We begin with an antibody Fv and its target, the bacterial putative regulatory protein ENV51_05230, or possibly one domain of it. All the structures and outcomes here are computed predictions, untested by experiment.

Here is the target: MSSNNQLINVGFGNIVFASRIVAIAIPNSAPMKRFKEDARESGKLIDVTHGRRTRSIIITDSGHIILSAVQPETISQRIGLEASSL

And here is the starting design: VH: QVQLQQSGAELVRPGTSVKVSCKASGYTFTKYNIQWIKQRPGQGLEWIGVIDPKKGITDYNANFKGKATLTADKSSSIVYMQLSSLTSDDSAVYFCARSYHTGTQYLDYWGQGTTLTVSS VL: DVVMTQTPLSLPVSLGDQASISCSSSQSLVDDDDDNDLHWYLQKPGQSPKLLIYKASNRASGVPDRFSGSGSGTYFTLKISRVEAEDLGVYFCSQSWDLPITFGGGTKLEIK

Folding the sequences together gives this model.
């Protein structure tokens, strides 16, 4: 419960609720390319890379796809918290 | 008609600052980034930086951090580049150019260039 | 930074000849959509650069079909099938795979 409302910076001050993230994927596969195109066509693609190379594809429980220039490992660390009970 | 109209040539003294403008017209200003490129005589092209004018988000070549500052005025569709602490190495032609705000960053329209001469 | 190496530095031709300009990169320019983030610009004397080719092989609007781009990964070629006087100037390749954007040193296409 402590992390359900956590806010995560996914680049350039763009924020997502950690509880709404289903998966964080790397962009380098044909299924991800198709998934991105499907989201774009349905108006569910959120590109917050600001022209930088995409490093993470963030899949949300609403079916929105967020393209981020932040490394997946960094987003994982920001979620917390996996670290965090160290 | 997409157009990037730059301000006129500048002749300035070392140690001063200058502000070059790039006025965009003929397209939706917030759908595109503006990039800045330096060309010295007999030299190639050197990228200075980029601004996303919708939110003022910028990125700079390390060689121009502290030298160049990019700003945008959405109401007038103008991007500005300020160059500070000018030296003779800053004498060049400076171009603004347009790219999409996301995706592949190729420069589809260029301004006419602004010649800066830094004279002792 | 991605280093772009362009050859030749000068390319003298006769009108009507075929011309070929090469560009190589210090790393692959293939992006996550399998596009090559390599672009070609022409700067005619006294003018600003103009986009010729984007993503290695796509001609920009208004560019004649005698210009063609090819290549992938780290090596790219611009070809002009029949050089015309309006094609003279300096050609630059550029990568946008990552920031900073970098350019090749240029190839001056000129009459013999």
């Amino acid at each position: 419960m402590s992390s359900n409302n956590q806010l995560i910076n996914v680049g350039f001050g763009n924020i997502v609720f950690a509880s709404r993230i289903v998966a964080i994927a790397i962009p380098n596969s044909a299924p991800m390319k198709r998934f991105k195109e499907d989201a774009r066509e349905s108006g569910k693609l959120i590109d917050v890379t600001h022209g930088r190379r995409t490093r993470s594809i963030i899949i949300t429980d609403s079916g929105h796809i967020i393209l981020s220039a932040v490394q997946p490992e960094t987003i994982s660390q920001r979620i917390g918290l996996e670290a965090s009970s160290l | 008609q997409v157009q990037l109209q730059q301000s006129g040539a500048e002749l300035v003294r070392p140690g001063t600052s200058v502000k070059v403008s790039c006025k965009a017209s003929g397209y939706t200003f917030t759908k595109y980034n503006i990039q800045w490129i330096k060309q010295r005589p007999g030299q190639g092209l050197e990228w200075i930086g980029v601004i996303d004018p919708k939110k003022g988000i910028t990125d700079y070549n390390a060689n121009f951090k502290g030298k160049a500052t990019l700003t945008a005025d959405k109401s007038s569709s103008i991007v500005y580049m300020q160059l500070s602490s000018l030296t003779s190495d800053d004498s060049a032609v400076y171009f603004c150019a347009r790219s999409y705000h996301t995706g592949t960053q190729y420069l589809d329209y260029w301004g006419q260039g602004t010649t800066l001469t830094v004279s002792s | 930074d991605v280093v772009m190496t362009q050859t030749p530095l000068s390319l003298p031709v006769s009108l009507g000849d075929q011309a070929s300009i090469s560009c190589s990169s210090s790393q692959s320019l293939v992006d996550d959509d399998d596009d090559n983030d390599l672009h070609w610009y022409l700067q005619k004397p006294g003018q600003s650069p103009k986009l010729l080719i984007y993503k290695a092989s796509n001609r920009a609007s208004g560019v004649p079909d005698r210009f063609s781009g090819s290549g992938s990964g780290t090596y790219f070629t611009l070809k002009i099938s029949r050089v015309e006087a309006e094609d003279l100037g300096v050609y630059f390749c550029s990568q946008s795979w990552d920031l900073p954007i970098t350019f090749g040193g240029g190839t001056k296409l000129e009459i013999k």

Numbering runs sequentially along each chain, without an antibody numbering scheme, and I call the binder's residues heavy or light.

The heavy chain sits mainly against the target loop that carries H50, G51 and R52. Its second binding loop, CDR-H2, meets target F12, H50 and R52, while CDR-H3 meets target D47 and G51. On the light chain, CDR-L3 faces target R52, R53 and R55, and CDR-L1 reaches target P27 and the helix bearing K33 and K36. This is our first working design, meaning the best so far, and each variant is built on the working design and compared with it.

## Variant 1: heavy D59G

Heavy D59, in CDR-H2, lies against target R52 and forms a salt bridge with it. When heavy D59G is introduced, predicted binding is essentially unchanged, so we keep the aspartate. Glycine only grazes the arginine. The bridge seems to be worth little, perhaps because pairing the charges barely repays the cost of taking water away from them.

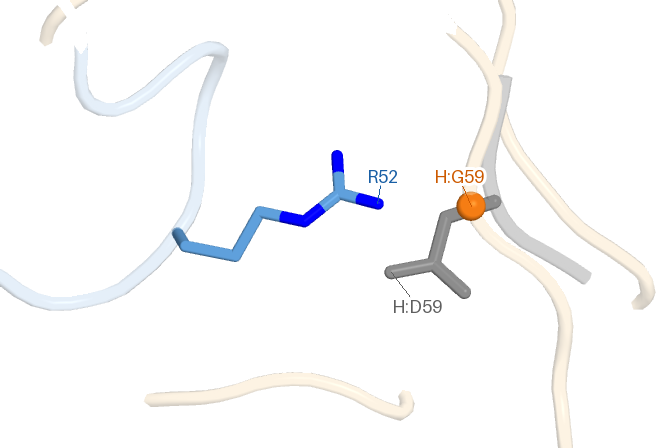
Heavy D59G beside target R52, with the old side chain gray, the new one orange and target residues blue. Only one of the repeated predictions is pictured each time, with dashes for its possible hydrogen bonds; the text counts only contacts that most of the models share.

## Variant 2: heavy D52H + light D32F

Heavy D52 hydrogen-bonds to target H50, and light D32 rests on target P27. The binder with heavy D52H + light D32F roughly matches the working design in predicted binding, and neither change is kept. The new histidine trades the hydrogen bond for packing, while the phenylalanine spreads across target P27, M32, K33, K36 and I57. Both changes could be neutral, or they could cancel.

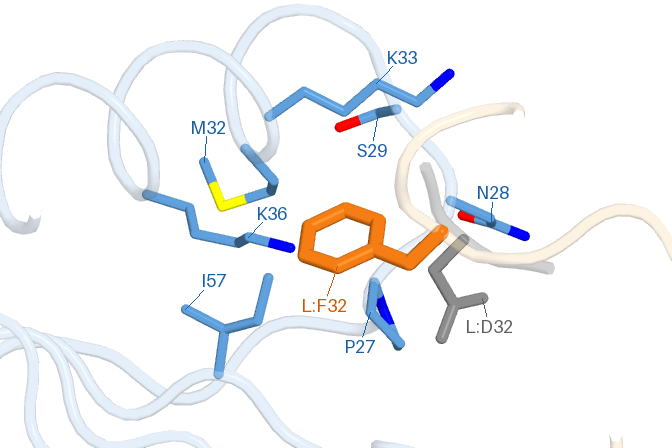
Light D32F among target P27, M32, K33, K36 and I57.

## Variant 3: heavy T58V

In CDR-H2, heavy T58 makes a backbone hydrogen bond with target R52. Predicted affinity with heavy T58V is about the same, and threonine stays. Valine, similar in shape but lacking the hydroxyl, hardly reaches the arginine, which suggests that this contact contributes little.

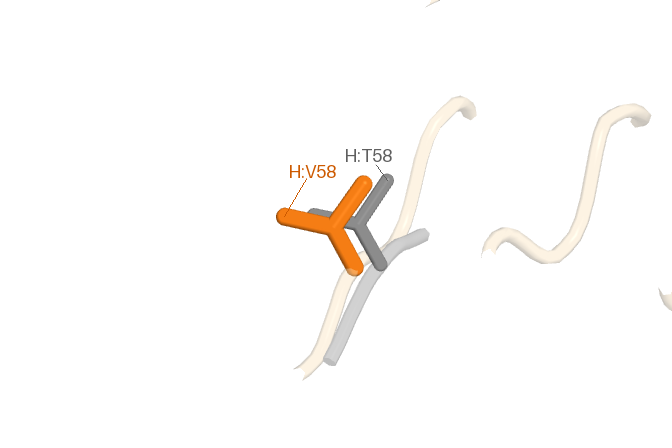
Heavy T58V, with no target residue close enough to draw.

## Variant 4: light D98I

Now to CDR-L3, where light D98 forms a salt bridge with target R55. Light D98I makes for a far worse predicted binder, and we set it aside. The variant has no reliable placement on the target, so we cannot read its contacts. Plausibly, a hydrocarbon side chain leaves this arginine-rich patch without a countercharge it needs.

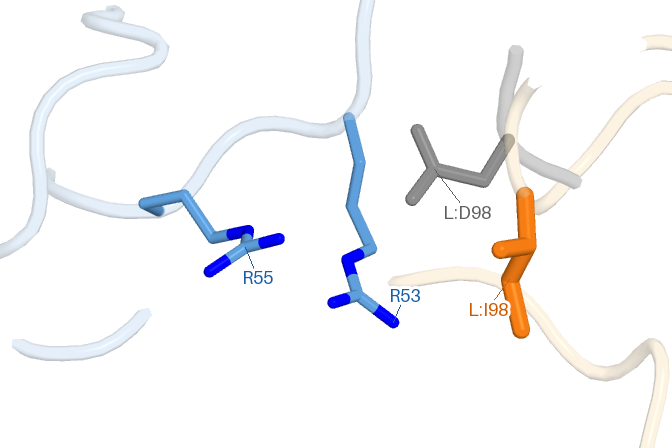
Light D98I beside target R53 and R55.

## Variant 5: light L99W

Next door, light L99 leans on target R52. When light L99W is introduced, predicted binding improves greatly, and this becomes the working design. Tryptophan covers target G51 as well as R52, and heavy N33 gains a hydrogen bond to the backbone of target H50. Glycine leaves its backbone accessible, so a broad, flat ring probably fits this loop better than a branched leucine does.

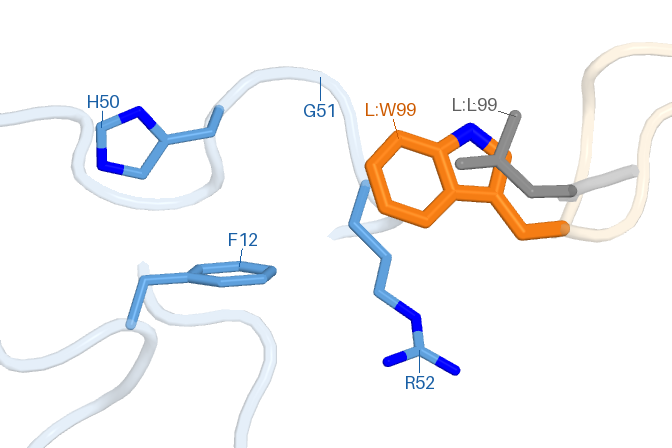
Light L99W with target F12, H50, G51 and R52.

## Variant 6: light D34Y

In the working design, light D34 of CDR-L1 pairs with the charge of target K33. The binder with light D34Y is predicted to bind about equally well, so the change is not adopted. Tyrosine lies over target S29, A30 and K33 and hydrogen-bonds to the backbone of A30. These contacts may simply compensate for the lost salt bridge.

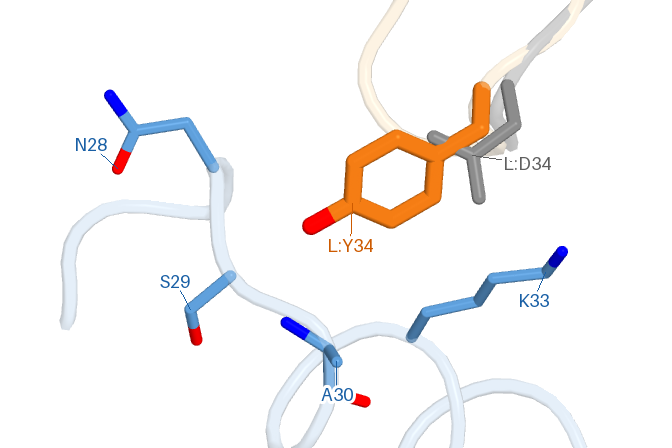
Light D34Y with target N28, S29, A30 and K33.

## Variant 7: light W99D

Light W99 covers target G51 and R52, and light W99D puts a negative charge beside that arginine. Predicted affinity is severely compromised, and tryptophan stays. No trustworthy bound arrangement emerges. With tryptophan ahead of leucine and far ahead of aspartate, this position appears to need a broad packing surface more than an opposite charge.

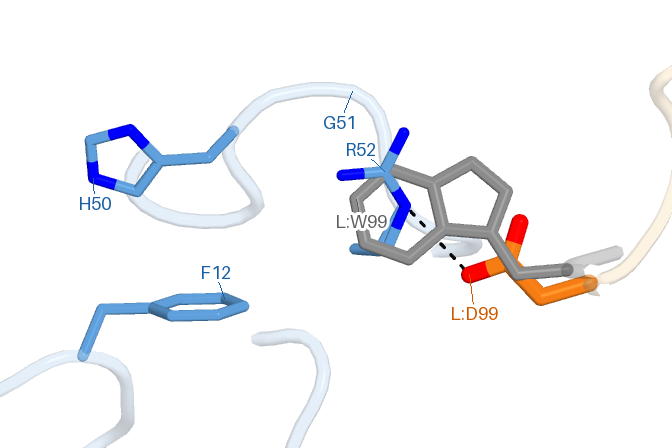
Light W99D with target F12, H50, G51 and R52.

## Variant 8: light D32F

Light D32 rests on target P27, and this time it changes alone. Light D32F makes for an essentially unchanged binder in the prediction, and we leave it behind. The ring touches target P27, M32, K33, K36, T54 and I57, and light W99 adds contacts with target F12 and H50. The contacts do not explain why all this packing brings no gain.

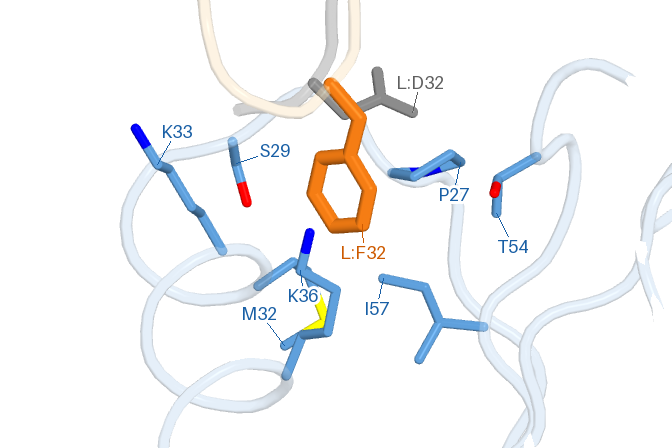
Light D32F among target P27, M32, K33, K36, T54 and I57.

## Variant 9: heavy I57G

Back in CDR-H2, heavy I57 nestles against the rings of target F12 and H50. When heavy I57G is introduced, predicted binding weakens sharply, so isoleucine stays. Glycine makes no lasting contact with the target. The likely cost is lost hydrophobic packing, although a more flexible loop could also contribute.

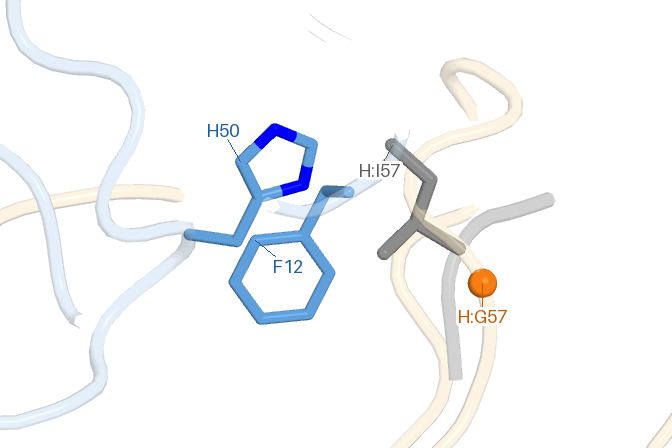
Heavy I57G beside target F12 and H50.

## Variant 10: light D33W + light D34Y

Light D33 has a backbone hydrogen bond with target K33 and a salt bridge with target K36, but also sits near the like charge of target E37. Light D34 pairs with target K33. The binder with light D33W + light D34Y is predicted to outbind the working design, and we carry both changes forward.

Tryptophan lies along target K36, E37, R40 and L45, while tyrosine again covers target S29, A30 and K33 and bonds to the A30 backbone. Light D32 gains a backbone hydrogen bond with target K36, and heavy N33 loses its bond to target H50. Since light D34Y alone is neutral, the gain seems to need the tryptophan, possibly in partnership with the tyrosine. It probably relieves repulsion and buries the long carbon stems of the helix's charged side chains.

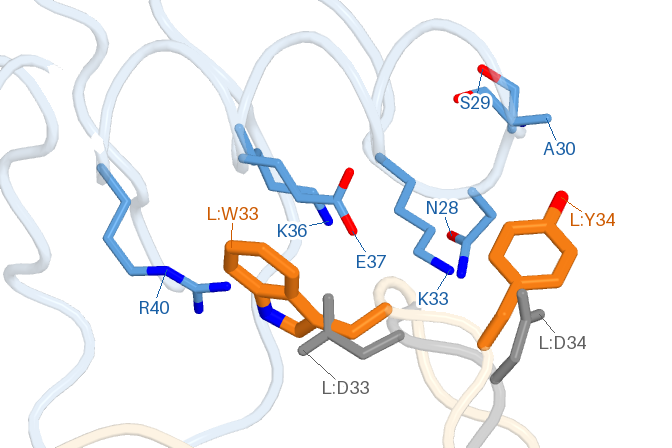
Light D33W + light D34Y along target S29, A30, K33, K36, E37 and R40.

## Variant 11: heavy K55R

Heavy K55, in CDR-H2, hydrogen-bonds to target N14. Predicted affinity with heavy K55R is practically unaltered, and we keep lysine. Arginine bonds to the backbone of target F12 instead. With the charge preserved, this looks like an even exchange of polar contacts.

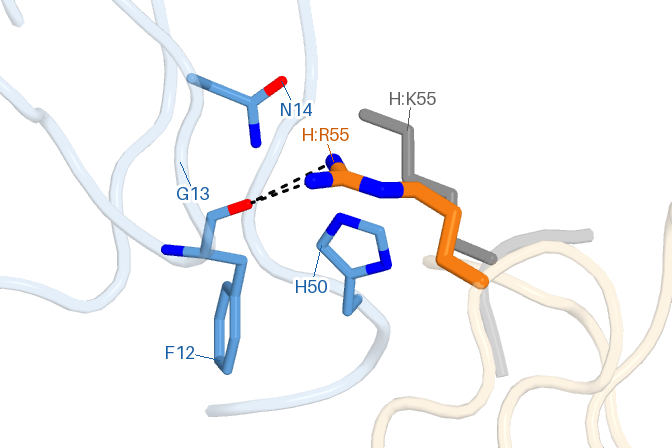
Heavy K55R near target F12, G13, N14 and H50.

## Variant 12: light W33Y

Light W33 lies along target K36, E37, R40 and L45, and light W33Y substitutes another aromatic. This makes for a much worse predicted binder, so tryptophan remains. The variant's position on the target is uncertain, and any explanation is tentative. Tyrosine may lack the breadth of the fused rings, or its hydroxyl may fit poorly.

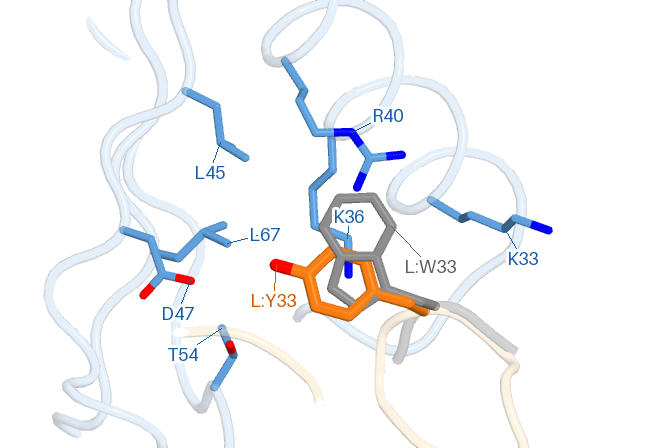
Light W33Y laid onto the earlier design's pose, near target K33, K36, R40 and L45.

## Variant 13: light D98Q

Light D98 now forms salt bridges with target R53 and R55. When light D98Q is introduced, predicted binding weakens, and aspartate stays. Glutamine is polar but neutral, and holds no consistent contact with the target. Taken with the isoleucine result, this suggests that the negative charge itself matters here.

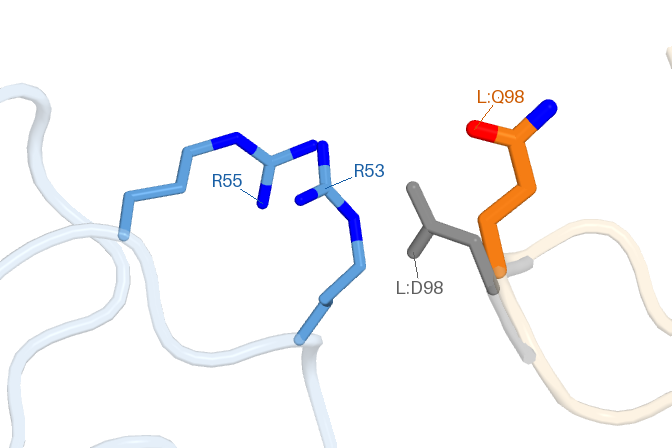
Light D98Q beside target R53 and R55.

## Variant 14: light D32Y

Light D32 still rests on target P27, and now has both a backbone hydrogen bond and a salt bridge with target K36. The binder with light D32Y falls far below the working design in predicted binding and is dropped. Tyrosine keeps only the proline contact, though light W33 gains a backbone hydrogen bond with target K33.

Why is phenylalanine tolerated earlier? The loop has since lost its neighboring aspartates at light positions 33 and 34, so it may depend more on this one. We cannot separate that from an effect of tyrosine's hydroxyl.

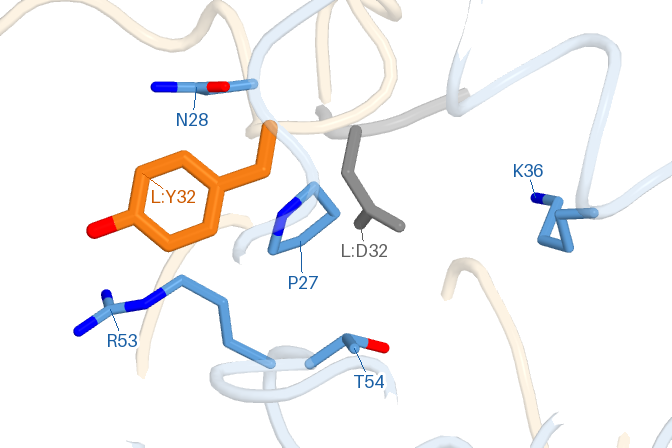
Light D32Y with target P27, N28, K36, R53 and T54.

## Variant 15: heavy D59Y

We return to heavy D59 and its salt bridge with target R52. Predicted affinity with heavy D59Y is improved, giving us a new working design. Tyrosine both lies against the arginine and hydrogen-bonds to it. Heavy N33 also regains its bond to the backbone of target H50, and light W99 touches that histidine. Given the neutral result with glycine, the benefit probably comes from what tyrosine adds more than from removing the charge.

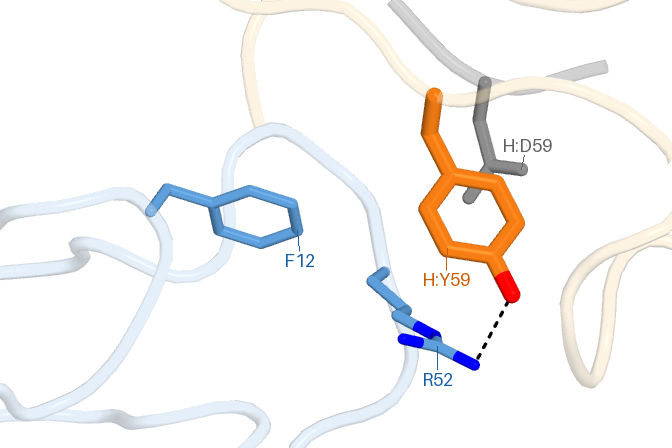
Heavy D59Y beside target F12 and R52.

## Variant 16: heavy Q105T

In CDR-H3, heavy Q105 sits against target G51. Heavy Q105T makes for a far poorer predicted binder, and glutamine stays. Threonine hydrogen-bonds to the glycine's backbone, but light D32 loses contact with target N28, and light D98 loses its salt bridge with target R53. The shorter, branched side chain may shift how the whole Fv sits, gaining a local bond at a greater cost elsewhere.

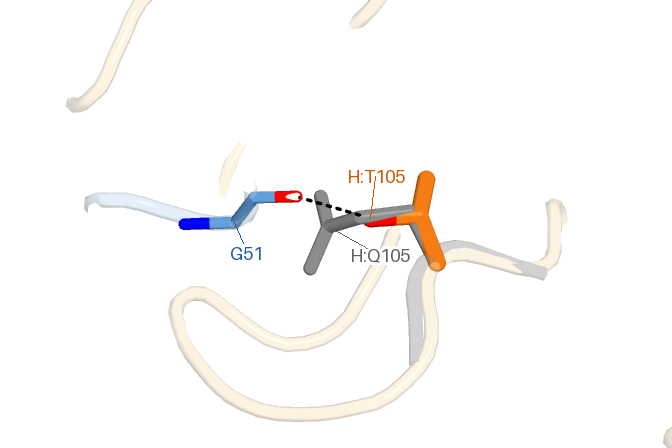
Heavy Q105T beside target G51.

## Variant 17: heavy T102W

In the same loop, heavy T102 touches target D47. When heavy T102W is introduced, predicted binding is weakened, so we retain threonine. Tryptophan touches the same aspartate and finds no new partner. The contacts do not explain the loss, though a bulky ring might crowd the site or shield that charge from water.

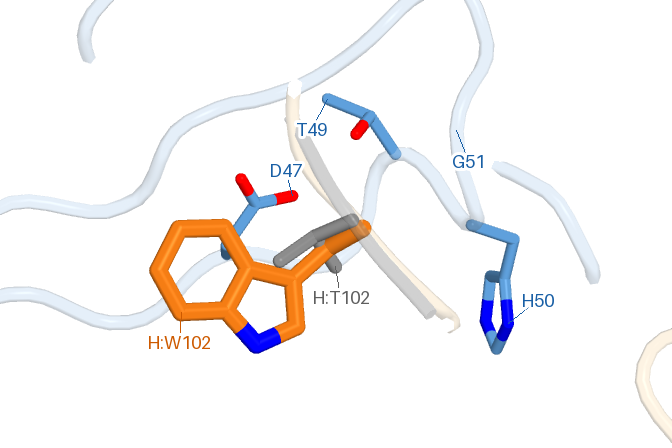
Heavy T102W with target D47, T49, H50 and G51.

## Variant 18: heavy Y59F + light D32E

Heavy Y59 lies against target R52 and hydrogen-bonds to it. Light D32 touches target P27 and N28 and holds target K36 by a salt bridge and a backbone hydrogen bond. The binder with heavy Y59F + light D32E is predicted to underperform the working design, and neither change is kept.

Phenylalanine preserves the packing but loses the hydrogen bond. Glutamate keeps the links to target P27 and K36, gives up N28, and touches and hydrogen-bonds to T54. The missing hydroxyl, the longer acid or both could be responsible.

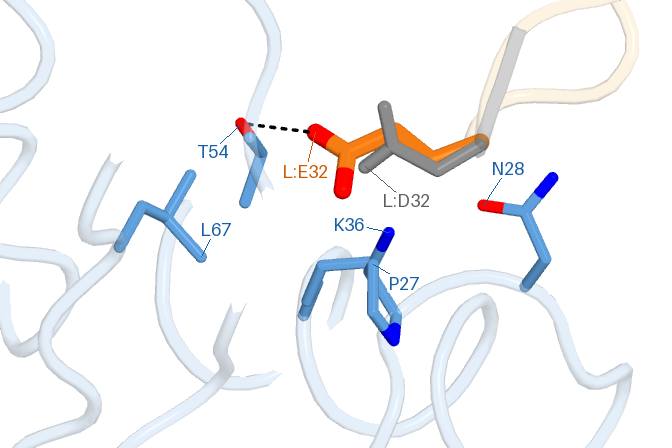
Light D32E with target P27, N28, K36, T54 and L67.

## What this target wants

The best design overall is variant 15, carrying heavy D59Y + light D33W + light D34Y + light L99W. It is predicted to bind far better than the start, and its interface is modelled with confidence.

Here is its sequence: VH: QVQLQQSGAELVRPGTSVKVSCKASGYTFTKYNIQWIKQRPGQGLEWIGVIDPKKGITYYNANFKGKATLTADKSSSIVYMQLSSLTSDDSAVYFCARSYHTGTQYLDYWGQGTTLTVSS VL: DVVMTQTPLSLPVSLGDQASISCSSSQSLVDDWYDNDLHWYLQKPGQSPKLLIYKASNRASGVPDRFSGSGSGTYFTLKISRVEAEDLGVYFCSQSWDWPITFGGGTKLEIK

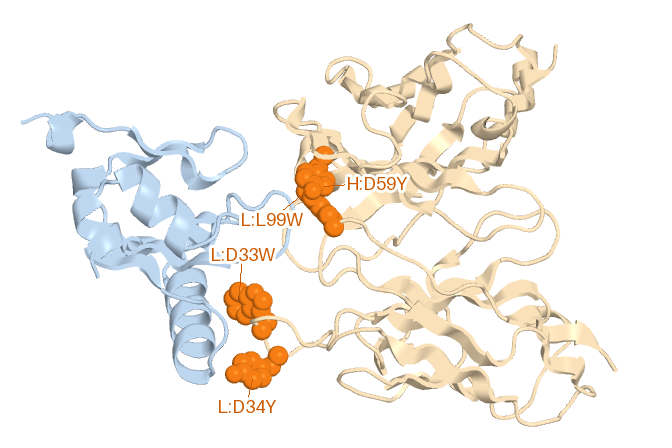
The whole final complex, with the target pale blue, the binder pale orange and side chains that differ from the start as orange spheres.

The predictions favor large aromatics at particular places. Light W99 covers target F12 and the loop from H50 to R52, while heavy Y59 offers target R52 both a ring and a hydrogen bond. Light W33 lies along the target helix at K36, E37 and R40, accompanied by light Y34, whose own contribution is unproven.

They also favor keeping a negative charge at light 98 for target R53 and R55, a hydrophobic side chain at heavy 57 for target F12 and H50, and glutamine at heavy 105 against target G51. Once light 33 and 34 are aromatic, aspartate is the best-supported choice at light 32, beside target K36.

They argue against removing those side chains, putting an acid at light 99, swapping light W33 for tyrosine, or enlarging heavy T102 to tryptophan. And they caution us against judging a change by its added contacts alone: on this target, the value of a ring or a salt bridge appears to depend on where it sits and what surrounds it.